The target is the biotin protein ligase C-terminal domain-containing protein from Chitinophagaceae: MNALKNYLEELMDLKRPATIRFRSVEGSVTEIKGHVVKMDEVSGRLIVETDAGYVIGDDQILQINGHSFENIC

The starting design is a helical minibinder of 91 residues: SYHERMVARLEQEFLDVLRVADLARSAAQARAIQNQARRTLAFAQRLLRAVRQAPSARLRRDYVRRVTIVIRILNRILRRVGRTIRAFLHQ

Predicted starting complex, target first:
Amino acid sequence: MNALKNYLEELMDLKRPATIRFRSVEGSVTEIKGHVVKMDEVSGRLIVETDAGYVIGDDQILQINGHSFENIC
Amino acid sequence: SYHERMVARLEQEFLDVLRVADLARSAAQARAIQNQARRTLAFAQRLLRAVRQAPSARLRRDYVRRVTIVIRILNRILRRVGRTIRAFLHQ
């Protein structure tokens, strides 16, 4: 059980908005706002989908609502 | 097993697509991502049919679930990439 998954489940269950900062493979940081609408696990990675259509892997996530989650492995 | 290896390979190819999906800075880059996602989707669709031949009901359910998740997300990625290509072509 990890803190990132628990926090995302909480946000989704409570229908609270998420501001997600995440890093692409090239190193650039993107910030999006929306609601987490679905989570799936693929090969041990949590995949997060938002109502704006973003699909983000857990290894890309830096912060959610100001809380840091990078290097959680 | 053969089916497990192929499902794991599909999942890795999917993660590779996911990591590049937001990187397009041109129509050409977006089309390259689209083509990669399409190839992975075709592999997933063939594999979905193949894993239904697995001898164990438990393994069939597991493989079908894992491949179905990848297919669903790839279709969402492809819809987004399609919008991105159209946006670049209107510049």

The site lies across the target's strands and their adjoining loops. Its middle is a nonpolar patch of V42, I47 and V55, bordered by the charged K38, D40, R45 and E49. The binder covers the patch with F14 and L18 from helix 1 and I73 from helix 3, while the end of helix 1 and the loop after it meet target S24, V25 and E26. All the structures and changes in binding described here are computed, and none is measured. Each round makes one replacement in the best design so far, which I call the reference.

Round 1 makes I69N in binder helix 3, where the isoleucine rests against target D40. The variant is predicted to bind worse, so the starting design remains the reference. Asparagine still touches D40, but binder I73 loses its contact with target I47. A short polar side chain may support the neighbouring nonpolar packing less well.

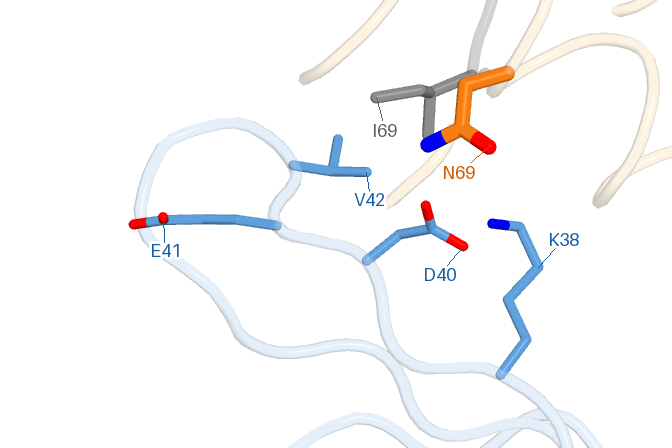
I69N, with the old side chain in gray, the new one in orange, and target K38, D40, E41 and V42 in blue. In every panel, a dashed line is a polar contact in that particular model; the description keeps to bonds found in a majority of the models.

In round 2, F14Y adds a hydroxyl to the helix 1 ring that lies on target V42 and I47. Predicted affinity falls sharply, and phenylalanine stays. The tyrosine variant cannot be placed reliably, so there are no new contacts to read. A plausible cause is that the hydroxyl lacks room or a hydrogen-bond partner against this nonpolar surface.

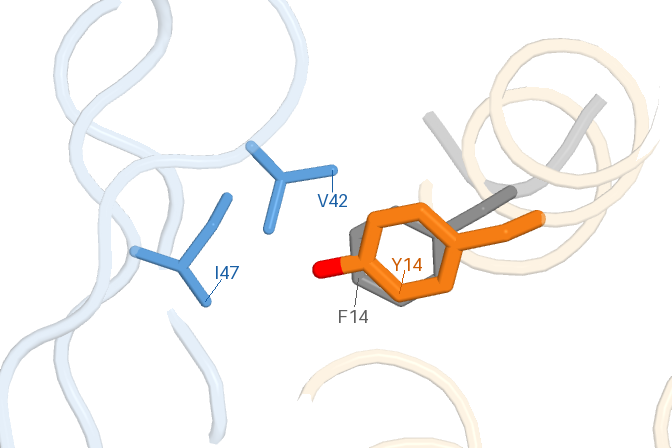
F14Y beside target V42 and I47.

Round 3 moves to the binder loop with L23S, replacing a leucine that leans on target S24 and E26. This comes out ahead in the prediction and becomes the reference. Serine only grazes E26, and the packing against target V25 passes from binder R19 to V20. I suspect that a smaller residue lets this end of helix 1 settle more comfortably against the target loop.

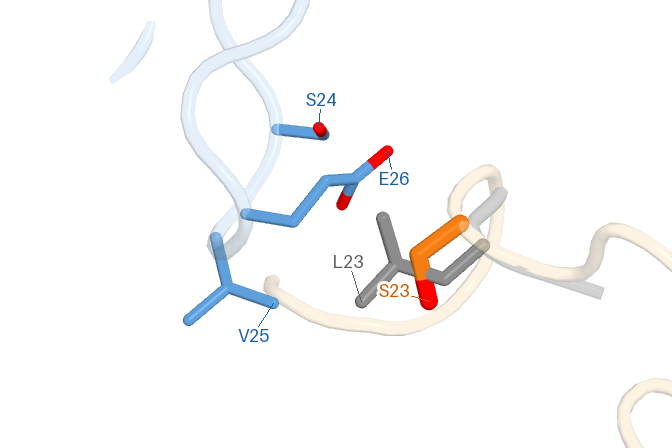
L23S with target S24, V25 and E26.

S23A, in round 4, takes the hydroxyl off that serine, which has only a glancing contact with target E26. Predicted affinity is essentially unchanged, and the reference keeps serine. Alanine sits against E26 and serves about equally well, suggesting that small size matters more here than the hydroxyl.

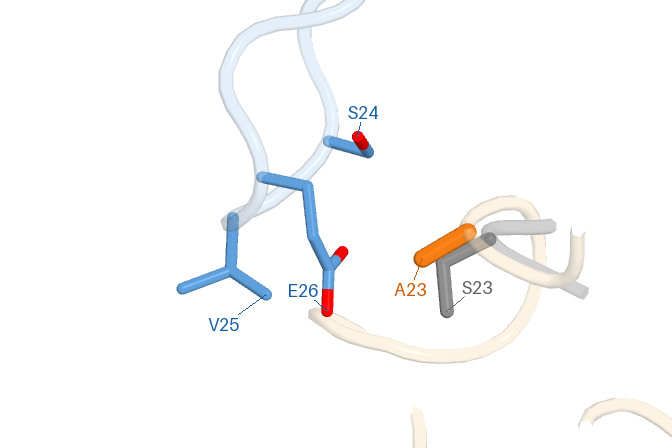
S23A next to target S24, V25 and E26.

Round 5 tries F14L, putting a branched aliphatic side chain in place of the ring over target V42 and I47. The two designs come out level in the prediction, so F14 is retained. Leucine reaches V42 but not I47, and the contacts of binder E11 with target S43 and binder I73 with target V55 lapse. Taken with the tyrosine result, this suggests that the position needs a nonpolar side chain, though not necessarily an aromatic one.

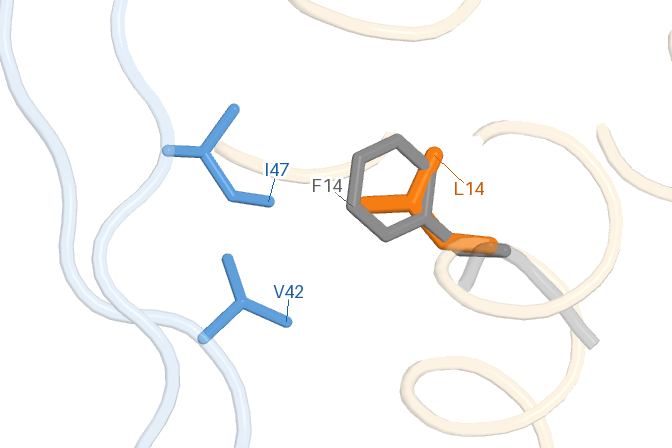
F14L with target V42 and I47.

Round 6 is R80Y in helix 3, where the arginine hydrogen-bonds to the backbone of target G53 and lies along target Y54. The variant is predicted to bind far worse and is set aside. Tyrosine loses the hydrogen bond and merely brushes Y54. Its rigid ring probably cannot follow the path that lets a flexible arginine reach both partners.

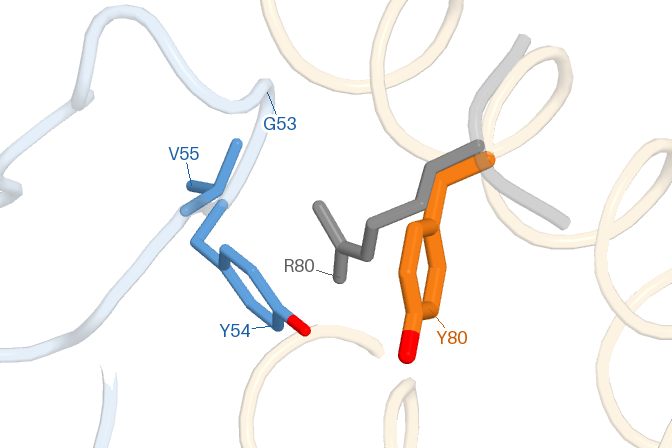
R80Y near target G53, Y54 and V55.

In round 7, I69R puts a positive charge where the isoleucine meets target D40. The prediction shows no real change, and isoleucine stays. Arginine keeps the packing, forms a salt bridge with D40 and hydrogen-bonds to the backbone of target E41. Meanwhile binder E11 leaves target S43 and binder R80 loses its bond to target G53, so gains and losses may cancel. Arginine also shares with isoleucine a substantial aliphatic portion, which asparagine lacks.

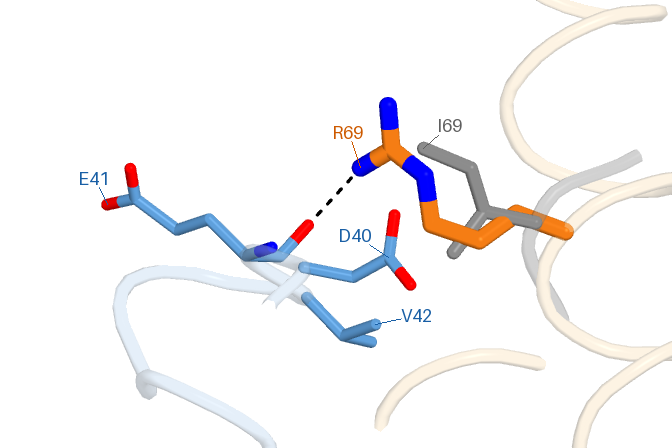
I69R alongside target D40, E41 and V42.

Round 8 makes I73L, changing the branching of the helix 3 residue that covers target I47 and V55. Predicted affinity rises, and L73 joins S23 in the reference. Leucine holds both contacts and extends to target E49, although binder E11 slips off target S43. The likely explanation is a better fit to the patch, perhaps helped by leucine's greater preference for helices.

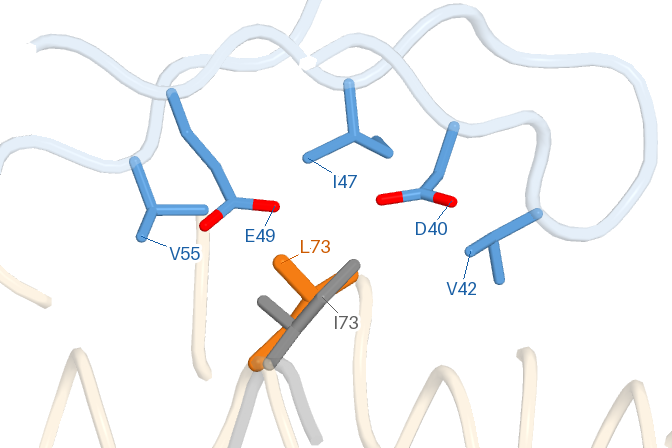
I73L among target D40, V42, I47, E49 and V55.

R19K follows in round 9, near the end of helix 1, where the arginine's backbone hydrogen-bonds to the backbone of target V25. It is expected to leave affinity much as it is, and the reference stands. Lysine preserves both the positive charge and the main-chain bond, so the target probably sees little difference.

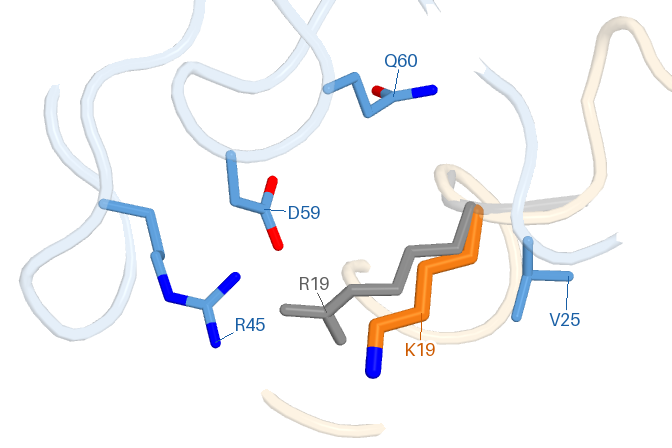
R19K with target V25, R45, D59 and Q60.

Round 10 shortens a helix 3 side chain with R83A, where the arginine lightly touches target A52 and G53. The variant is predicted to bind about as well and is not carried forward. Alanine has no persistent contact with the target, which implies that the arginine contributes little at this edge of the site.

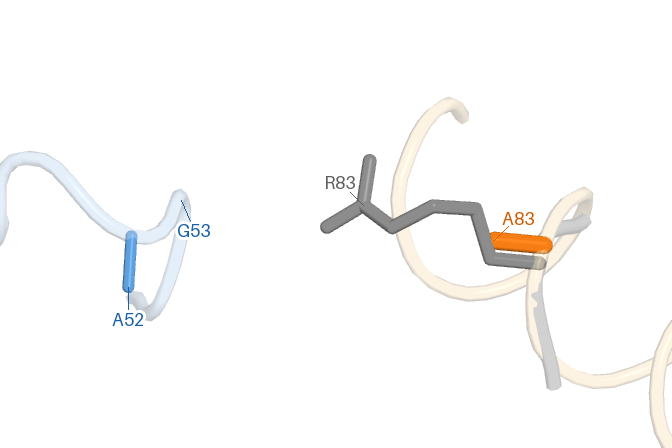
R83A beside target A52 and G53.

In round 11, R19G removes the side chain from the residue whose backbone pairs with target V25. The replacement is expected to enhance affinity, and the reference now carries G19, S23 and L73. The backbone bond persists and binder E11 regains target S43, while binder L73 loses target V55. These shifts do not clearly explain the gain. Glycine may ease the backbone geometry at the helix end, or it may help by removing a positive charge near target R45, a charge that lysine retains.

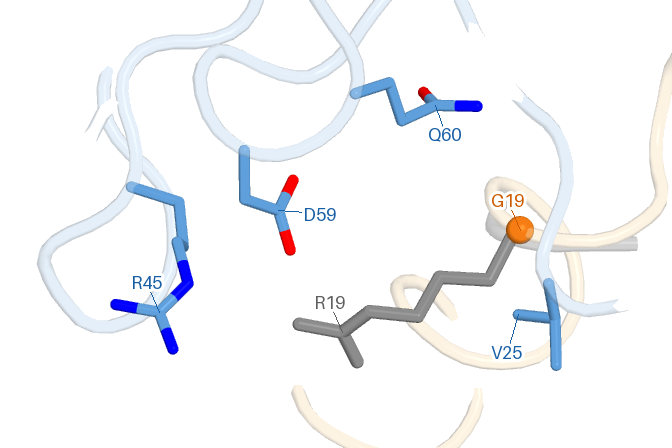
R19G in the neighbourhood of target V25, R45, D59 and Q60.

Round 12 makes S23N in the binder loop, where the serine now skims target S24, E26 and S28. This comes out behind in the prediction, so serine is kept. Asparagine hydrogen-bonds to S24 and presses against E26, but binder D22 loses its packing on target Y54. As with leucine, the extra bulk seems to hinder the seating of the loop, and the new hydrogen bond does not make up for it.

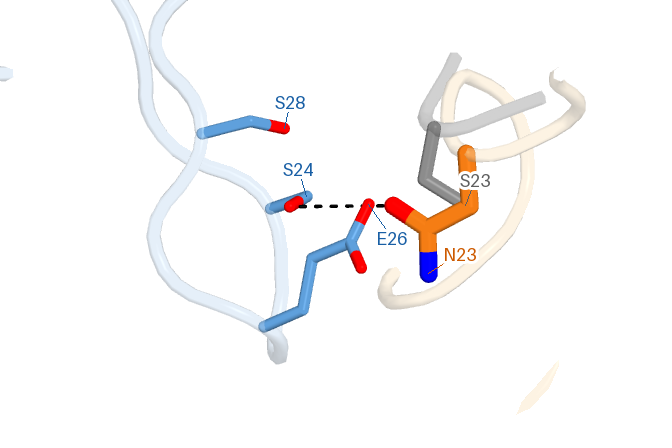
S23N with target S24, E26 and S28.

Round 13 introduces L15F in helix 1, enlarging a leucine that lies against target R45. Predicted affinity holds steady, and the reference keeps leucine. The ring spreads over target V42, R45 and I47, while binder L18 gives up I47. It appears to take over surface that a neighbour already covers, for no net benefit.

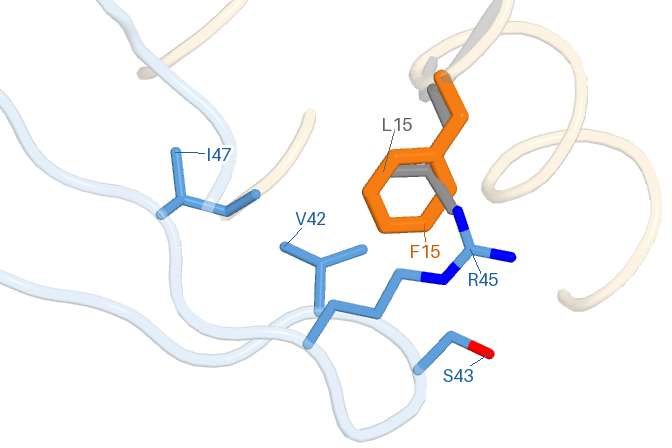
L15F near target V42, S43, R45 and I47.

With L18M, round 14 places a more flexible chain where the helix 1 leucine contacts target I47, V55 and I56. The variant comes out neither ahead nor behind in the prediction, and L18 remains. Methionine keeps those partners and adds target G57. Binder L73 recovers target V55, while binder E11 parts from target S43. Either nonpolar side chain seems to fill this space adequately.

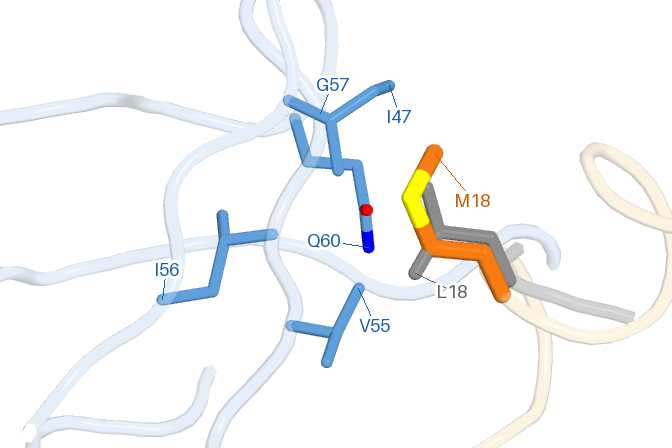
L18M among target I47, V55, I56, G57 and Q60.

Round 15 is R83L, at an arginine that in the current reference hydrogen-bonds to the backbone of target A52. Predicted binding is much the same, so the reference is unchanged. Leucine finds no lasting partner on the target. Together with the alanine result, this suggests that the side chain and its peripheral hydrogen bond are dispensable.

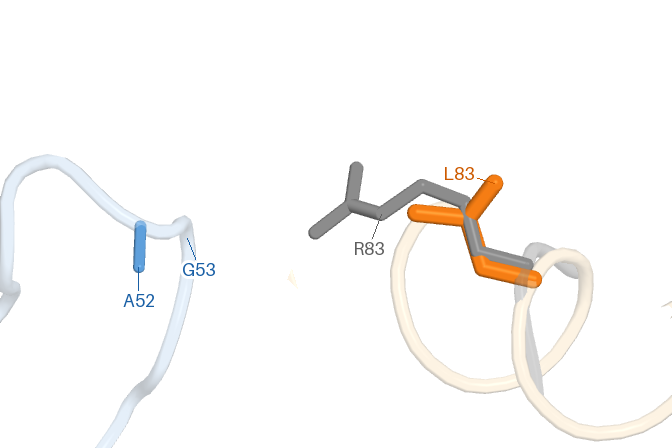
R83L next to target A52 and G53.

In round 16, A32R changes a helix 2 alanine that has no regular contact with the target. The prediction is indifferent to it, and alanine stays. Arginine does not engage the target either, presumably because the position is too far from the site.

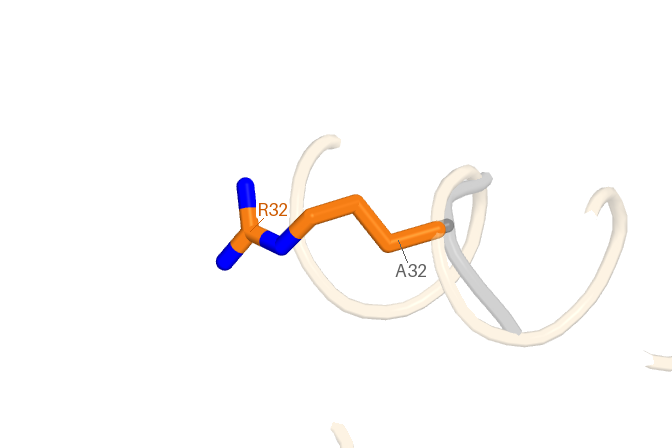
A32R, with no target residue near enough to be drawn.

Round 17 adds a carbon with V20I, at a helix 1 valine that makes no consistent target contact in the current reference. Predicted affinity is about the same, and valine is retained. Isoleucine just reaches target E26, a touch that is probably too light to matter.

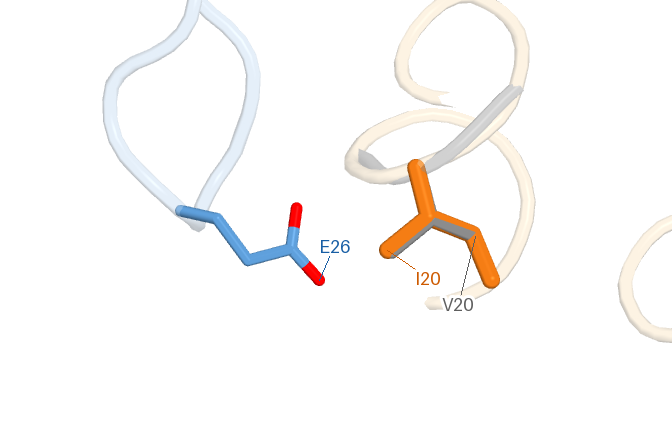
V20I beside target E26.

The best design overall carries R19G, L23S and I73L. Its interface is modelled with confidence, and it is predicted to bind far better than the starting design.

Its sequence is: SYHERMVARLEQEFLDVLGVADSARSAAQARAIQNQARRTLAFAQRLLRAVRQAPSARLRRDYVRRVTIVIRLLNRILRRVGRTIRAFLHQ

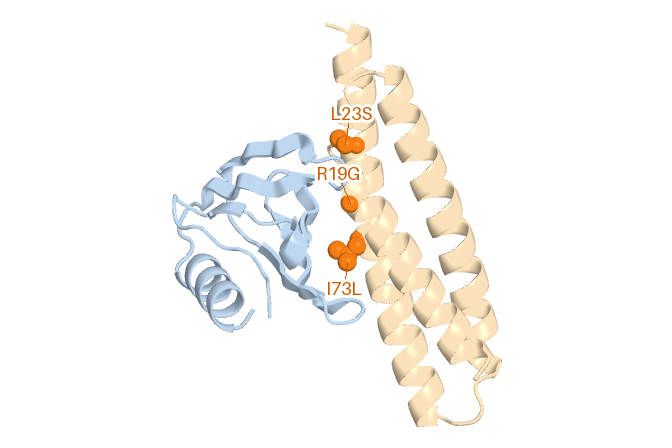
The whole final complex, with the target in pale blue, the binder in pale orange and the side chains that differ from the start as orange spheres.

Against this target, the predictions favor a nonpolar centre, with binder F14, L18, L73 and I77 covering target V42, I47, V55 and I56, flanked by binder E11 and L15. Position 14 accepts phenylalanine or leucine, but tyrosine is strongly disfavored. Leucine or methionine serves at 18, leucine or phenylalanine at 15, and leucine is preferred to isoleucine at 73.

Along the polar border, the favored design uses long, basic side chains from helix 3. Binder R72 forms salt bridges with target D40 and E49, and binder R76 with target E49, although neither arginine is varied here. Binder R80 lies on target Y54 and hydrogen-bonds to it, and tyrosine in its place carries a large predicted cost. Position 69 does as well with arginine as with isoleucine, and less well with the short, polar asparagine.

Where the binder meets target S24 to E26, the predictions favor small residues: glycine at 19, with its backbone bonded to target V25, and serine or alanine at 23, beside the binder's D22, which rests on target F22 and Y54. Leucine and asparagine are best avoided at 23, even though they touch the target more closely. The replacements tried at 20, 32 and 83 make little difference to predicted affinity, and across the site a new contact tends not to pay when it displaces a neighbour's.